Biochemist: The target is an HPt domain-containing protein from the Acinetobacter calcoaceticus/baumannii complex, with this sequence: MYKDFIINQIESSIKNMEDALSLDSKFNQQRQLNETMHYAKGLVTGLGLANVIDLNEYKMYIEDISDQHSALLEKIASNVLGKV

The starting design is a 94-residue minibinder: SEARRERIRLRERSVRFRIFSLAIDAQAAAKEADPELRRELLAEIARLVARAREDLEELGEDEEYGGSPEFDQLARRFDALQRLVDEAVDRANQ

The two are predicted to dock like this:
């Protein structure tokens, strides 16, 4: 119940990284993506330090954030690099 | 060996990040209207690409990872970045 609210906040922060793609330039998309990634990592790290989530949860969310960042950054870069 | 695989995974992520980030930066720099600033930005990006290539090559020296399909794909993406930057530098110098 209280834990469910926290999990929803973490998952929202990860999903909100997608909002970067709505910006009008790839440079701004990259900047916003990086900023929202750092926000999400900061949230997860703070919750880990406060013992709201355990070490396994911390590691899982950090990996999820990193994977989402890589996937979205690749999407931003796809037209720049071409198909490879 | 588990620590080595973790180092490889982190290095791969770092190189992949730099490939995509430098490609976006090169595209933006190529649009700079001031020709001297444009050349300077692209020259800096080219230096950063050269540094990232060193990291890619070091990553490829790992016997397990360097022979993998994952490394082959990373190297192909790096080659695309290199071509993009070389072309942008060439155009900026004309």
């Amino acid at each position: 119940m209280y834990k469910d609210f926290i999990i929803n906040q973490i998952e929202s922060s990860i999903k909100n990284m997608e909002d970067a793609l709505s910006l009008d330039s790839k440079f701004n998309q990259q900047r916003q993506l990086n900023e929202t990634m750092h926000y999400a990592k900061g949230l997860v790290t703070g919750l880990g330090l406060a013992n709201v989530i355990d070490l396994n949860e911390y590691k899982m969310y950090i990996e999820d954030i990193s994977d989402q960042h890589s996937a979205l950054l690749e999407k931003i870069a796809s037209n720049v690099l071409g198909k490879v | 060996s588990e620590a080595r695989r973790e180092r490889i995974r982190l290095r791969e992520r770092s190189v992949r990040f730099r490939i995509f980030s430098l490609a976006i930066d090169a595209q933006a720099a190529a649009k700079e209207a001031d020709p001297e600033l444009r050349r300077e930005l692209l020259a800096e990006i080219a230096r950063l690409v050269a540094r990232a290539r060193e990291d890619l090559e070091e990553l490829g020296e790992d016997e397990e990872y360097g022979g993998s399909p994952e490394f082959d794909q990373l190297a192909r993406r790096f080659d695309a970045l290199q071509r993009l930057v070389d072309e942008a530098v060439d155009r900026a110098n004309q």

Where do they meet?

Structural biologist: On a mostly helical surface of the target. The binder's helix 1 runs from the target's acidic E63 and D67, across hydrophobic L73, I76, A77, V80 and L81, to K26, F27 and Q30. Its helix 4 reaches the target's E74 and loop residue V84. All structures, and all gains or losses in binding, are computed rather than measured.

Biochemist: With the starting design as the reference, what about the swaps R16E, S21A and A28D?

Structural biologist: R16 grazes the target's S70, S21 hydrogen-bonds to its Q30, and A28 rests on its F27. The candidate is computed to be strongly unfavorable, with no reliable placement. Losing a hydrogen bond or putting charge against an aromatic ring could each contribute.

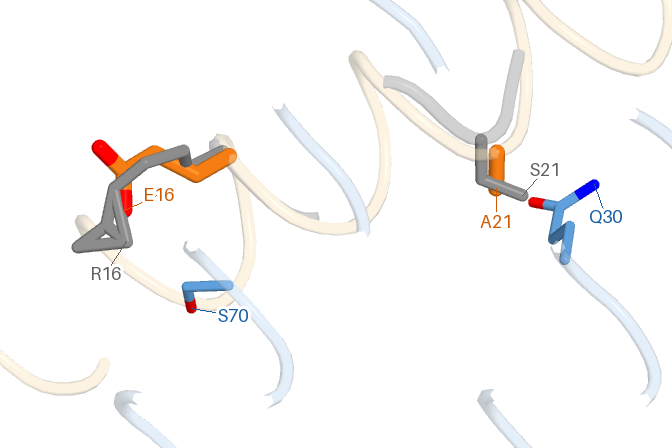
S21A and R16E laid onto the reference pose near target Q30 and S70, with old side chains gray, new ones orange and target residues blue. Dashes in these pictures mark polar contacts in a single prediction; the text counts only contacts that most of the models share.

Biochemist: And F17Y?

Structural biologist: F17 lies against the target's H69 and L73. This swap is computed to be neutral, so the reference stays. Tyrosine keeps the same partners, and its hydroxyl seems to add nothing.

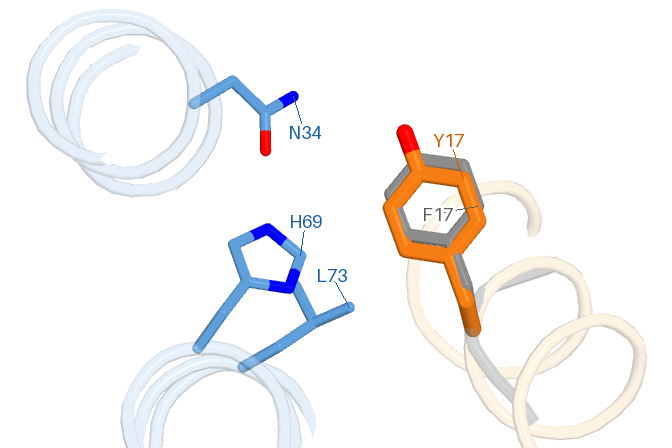
F17Y with target N34, H69 and L73.

Biochemist: What happens with Q27E and Q73R?

Structural biologist: Q27 touches the target's V80, while Q73 has no lasting contact. The candidate is more likely to bind, by the model, and becomes the reference. E27 keeps V80 and adds a salt bridge to the target's K26, while R73 makes no stable contact. The new charge pair is the likelier cause, though neither swap appears alone.

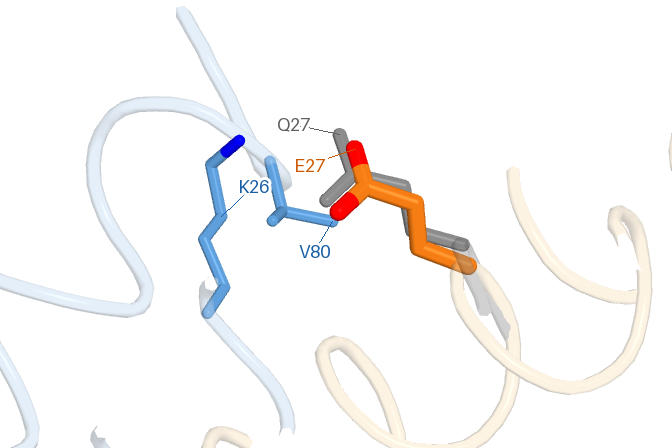
Q27E with target K26 and V80.

Biochemist: How about A23L with R77K?

Structural biologist: A23 sits against the target's L81, and R77 forms a salt bridge with its E74 while leaning on its V84. The pair is computed to be highly unfavorable, leaving the binding position uncertain. Leucine may crowd alanine's spot, or lysine may lack arginine's reach.

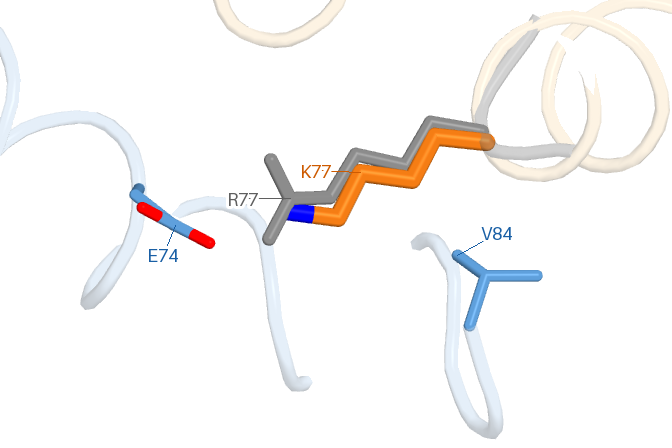
R77K laid onto the reference pose, with target E74 and V84.

Biochemist: Take S21A, L81F and L84E.

Structural biologist: S21 bonds to the target's Q30, the binder's L81 brushes the target's own L81, and L84 meets the target's V80. By the model, this candidate is far less likely to bind, and no dependable pose emerges. The missing hydroxyl and a charge beside hydrophobic V80 are both suspects.

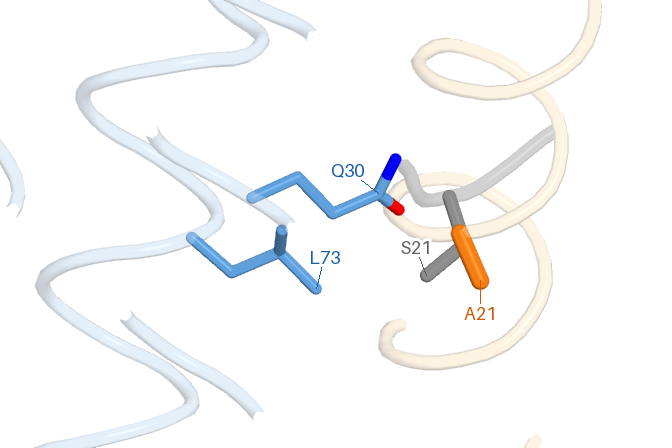
S21A laid onto the reference pose, with target Q30 and L73.

Biochemist: And I19W, I24Y and E27Y together?

Structural biologist: I19 just reaches the target's L81, I24 nestles among its K26, Q30, I76 and A77, and E27 contacts its K26 and V80. The combination is computed to be very unfavorable, without a trustworthy pose. The rings may be too bulky, and tyrosine cannot supply E27's salt bridge.

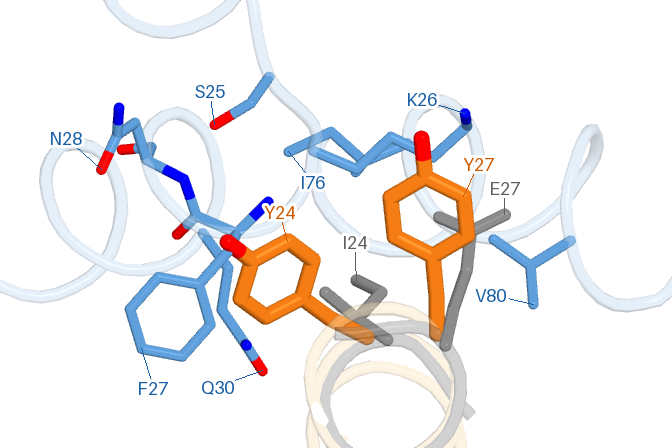
I24Y and E27Y laid onto the reference pose, with target residues including K26, Q30, I76 and V80.

Biochemist: What does R13K do?

Structural biologist: R13 forms salt bridges with the target's E63 and D67 and lies against its S66. The lysine version is less likely to bind, by the model. K13 only skims E63 and S66, with the salt bridges gone. Charge alone seems insufficient: arginine's longer side chain and broad guanidinium group can span neighboring carboxylates.

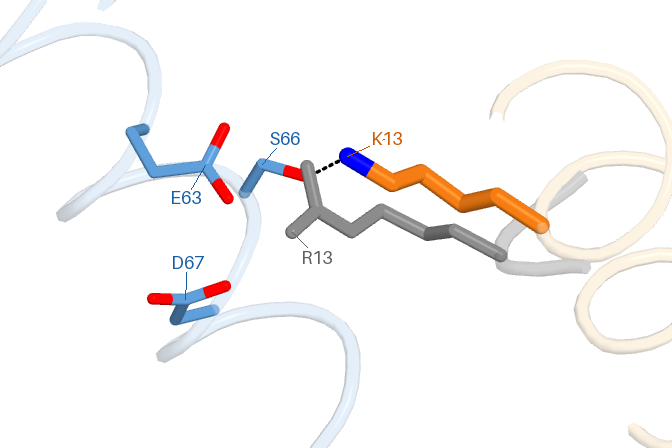
R13K with target E63, S66 and D67.

Biochemist: Consider F20L with A23M.

Structural biologist: F20 covers the target's L73, E74, A77 and L81, and A23 also touches that L81. Together the swaps are computed to be unfavorable. M23 retains L81, but L20 loses it while keeping the rest. Reduced coverage or methionine's bulk could be responsible.

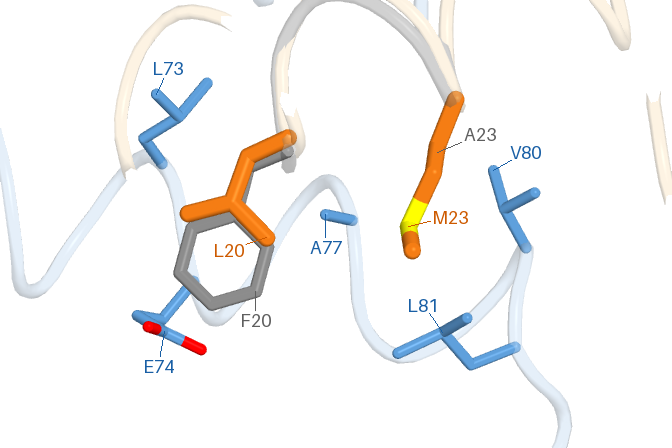
F20L and A23M with target L73, E74, A77, V80 and L81.

Biochemist: How do I24L, A28I and R76Y fare?

Structural biologist: I24 fits among the target's K26, Q30, I76 and A77, A28 meets its F27, and R76 grazes its V84. Binding is much less likely, by the model, and the placement is unreliable. Position 24 may need isoleucine's shape, or position 28 may lack room, but the effects cannot be separated.

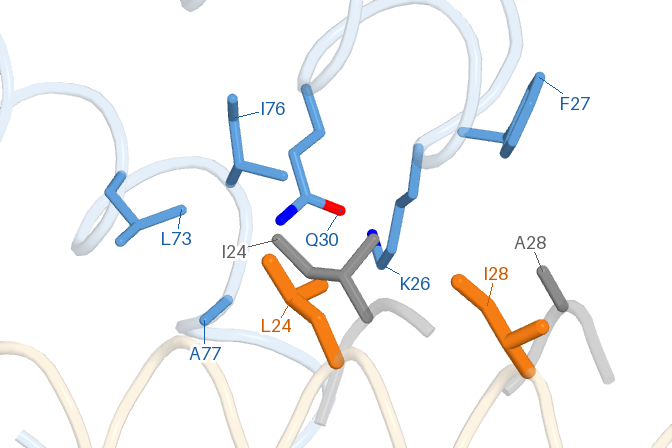
I24L and A28I with target residues including K26, F27, Q30 and I76.

Biochemist: And S21L alone?

Structural biologist: S21 supplies a hydrogen bond to the target's Q30. The swap is computed to be strongly unfavorable, with no convincing pose. Leucine is larger and cannot make that bond. With both S21A candidates also faring poorly, this suggests a need for a small polar side chain.

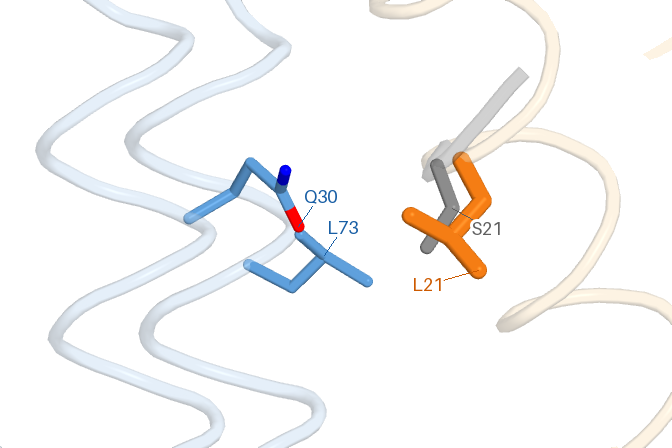
S21L with target Q30 and L73.

Biochemist: What about A23G, A80D and R83Y?

Structural biologist: A23 and A80 both touch the target's L81, while R83 has no regular partner. This candidate is far less likely to bind, by the model. It adopts a different pose, where none of the new residues holds a contact. Glycine removes a methyl group and aspartate brings charge, so the hydrophobic seat for L81 may be spoiled.

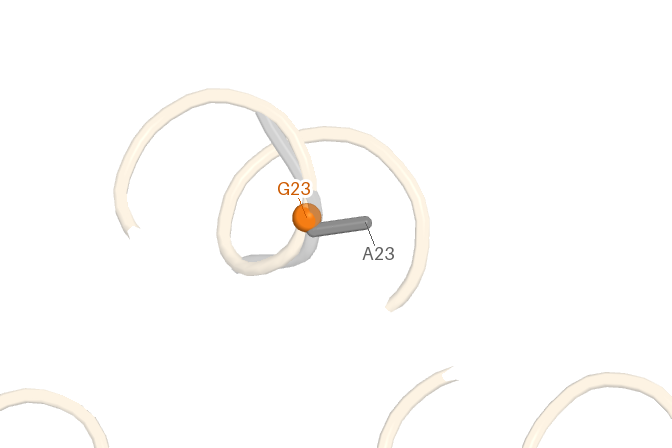
A23G, with the old binder laid onto the new pose and no target residue close enough to draw.

Biochemist: And I24R?

Structural biologist: I24 lies between the target's K26 and Q30 on one helix and I76 and A77 on another. Arginine is computed to be highly unfavorable, and the binder finds no definite position. A long, charged side chain probably suits this partly hydrophobic recess poorly, especially beside positive K26.

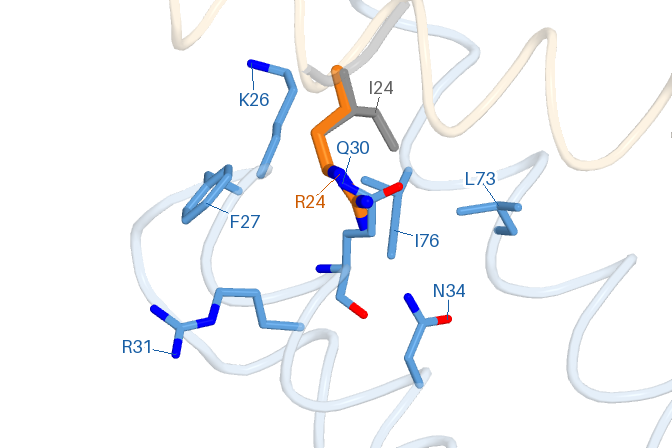
I24R laid onto the reference pose, with target residues including K26, Q30, L73 and I76.

Biochemist: Suppose R9Y accompanies F20L.

Structural biologist: R9 forms a salt bridge with the target's E63, and F20 spans its L73, E74, A77 and L81. The candidate is about as likely to bind, by the model, and the reference stands. Y9 hydrogen-bonds to E63, while L20 again loses L81. Either tyrosine compensates, or leucine is tolerated and A23M accounts for the earlier pair's decline.

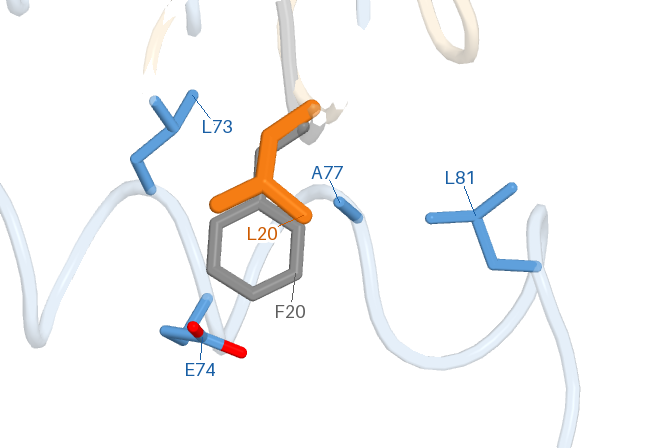
F20L with target L73, E74, A77 and L81.

Biochemist: What about F17N?

Structural biologist: F17 rests its ring on the target's H69 and L73. Asparagine is computed to be strongly favorable, giving a new reference. N17 gives up H69, keeps L73 and hydrogen-bonds to the target's S70. Elsewhere, the binder's R73 and R77 gain hydrogen bonds to the target's V84 backbone, while R13 leaves the target's S66. A short amide apparently reaches S70 where tyrosine's distant hydroxyl does not, and may let the binder settle differently.

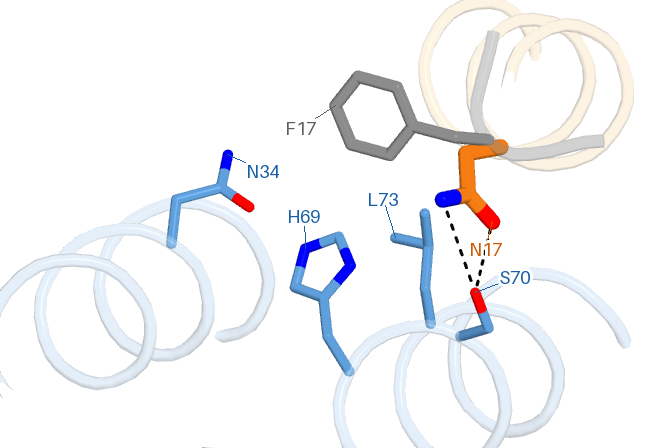
F17N with target N34, H69, S70 and L73.

Biochemist: And R9N, R77K and A80F?

Structural biologist: R9 pairs with the target's E63, R77 holds its E74 and V84, and A80 now touches that V84 too. By the model, binding becomes far less likely. N9 has no lasting contact, K77 merely brushes the target's L81, and F80 lies on its L81 and K83. A23 gains the target's V80, but E27 loses packing against its K26 and R73 loses the backbone bond. The lost polar links probably outweigh the added packing.

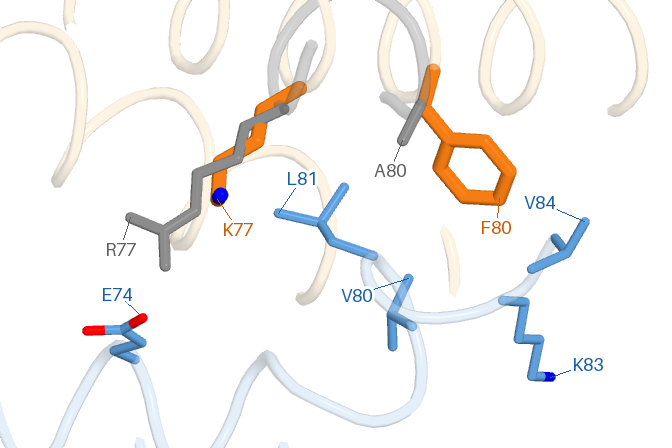
R77K and A80F with target E74, V80, L81, K83 and V84.

Biochemist: How about F20I, A28Q and R77E?

Structural biologist: F20 covers the target's L73, E74, A77 and L81, A28 touches its F27, and R77 grips its E74 and V84. The set is computed to be very unfavorable. Q28 keeps F27, but I20 loses L81, and E77 only grazes L81 and V84. I24 and E27 also lose packing on the target's I76 and K26, respectively. Reversing the charge near E74 plausibly contributes, though it is not isolated.

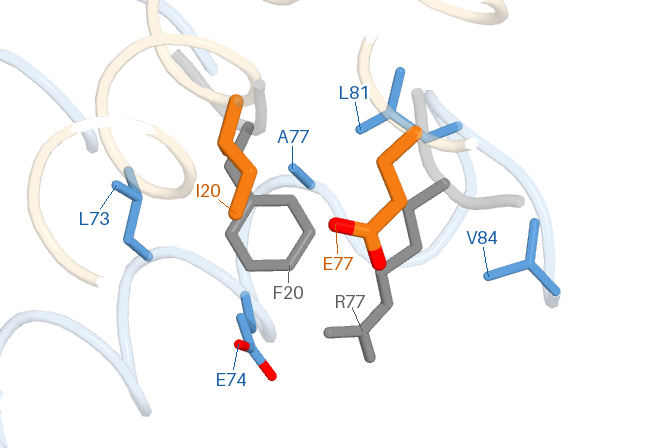
F20I and R77E with target L73, E74, A77, L81 and V84.

Biochemist: And A75V, F78H and L84V?

Structural biologist: A75 and F78 have no stable target contacts, and L84 lies against the target's V80. This candidate is more likely to bind, by the model, and becomes the reference. V75 and H78 still lack partners, the binder's V84 keeps the target's V80, and A23 now touches it too. These small differences do not clearly explain the gain.

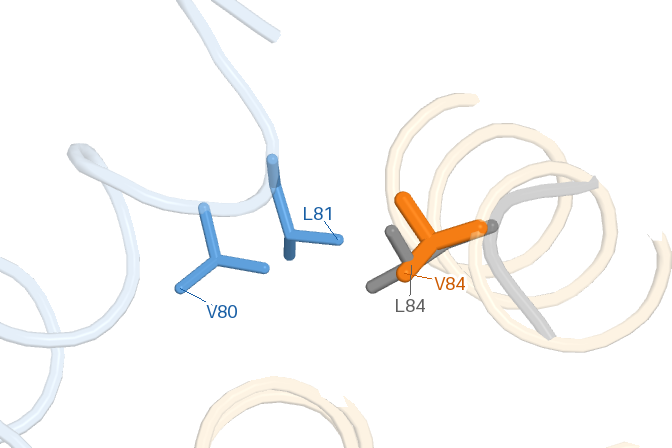
L84V with target V80 and L81.

Biochemist: Which design comes out best overall?

Structural biologist: That one, carrying F17N, Q27E, Q73R, A75V, F78H and L84V. It has a confidently predicted interface and is far more likely to bind than the starting design, by the model. Its sequence is: SEARRERIRLRERSVRNRIFSLAIDAEAAAKEADPELRRELLAEIARLVARAREDLEELGEDEEYGGSPEFDRLVRRHDALQRVVDEAVDRANQ

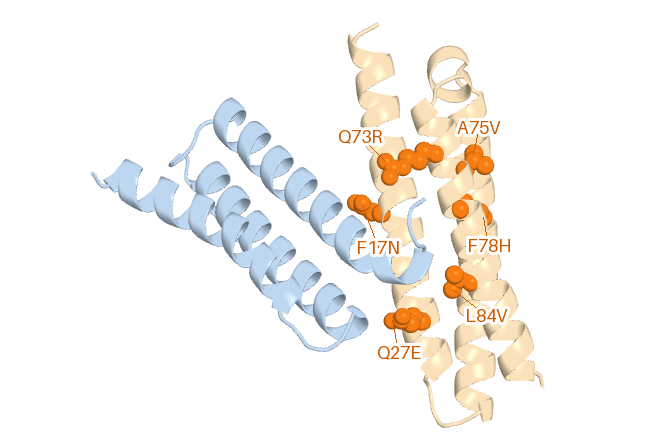
The whole final complex, with the target pale blue, the binder pale orange and side chains that differ from the start as orange spheres.

Biochemist: So what does this target want from a binder?

Structural biologist: The predictions favor a hydrophobic center with well-matched polar partners around it. Single swaps give the clearest guidance: arginine at binder position 13 for the target's E63 and D67, asparagine at 17 for its S70, serine at 21 for its Q30, and isoleucine rather than arginine at 24 for the recess by its I76 and A77.

Combined swaps suggest, less firmly, glutamate at 27 for the target's K26, arginine at 77 for its E74 and V84, and alanines at 23 and 28 against its L81 and F27. Phenylalanine at 20 covers the target's surface from L73 to L81, although leucine there appears tolerable alongside tyrosine at 9.

The predictions argue against lysine at 13, leucine at 21 and arginine at 24. More tentatively, they discourage replacing R77 or adding bulk or charge where the binder's small side chains meet hydrophobic ones on the target.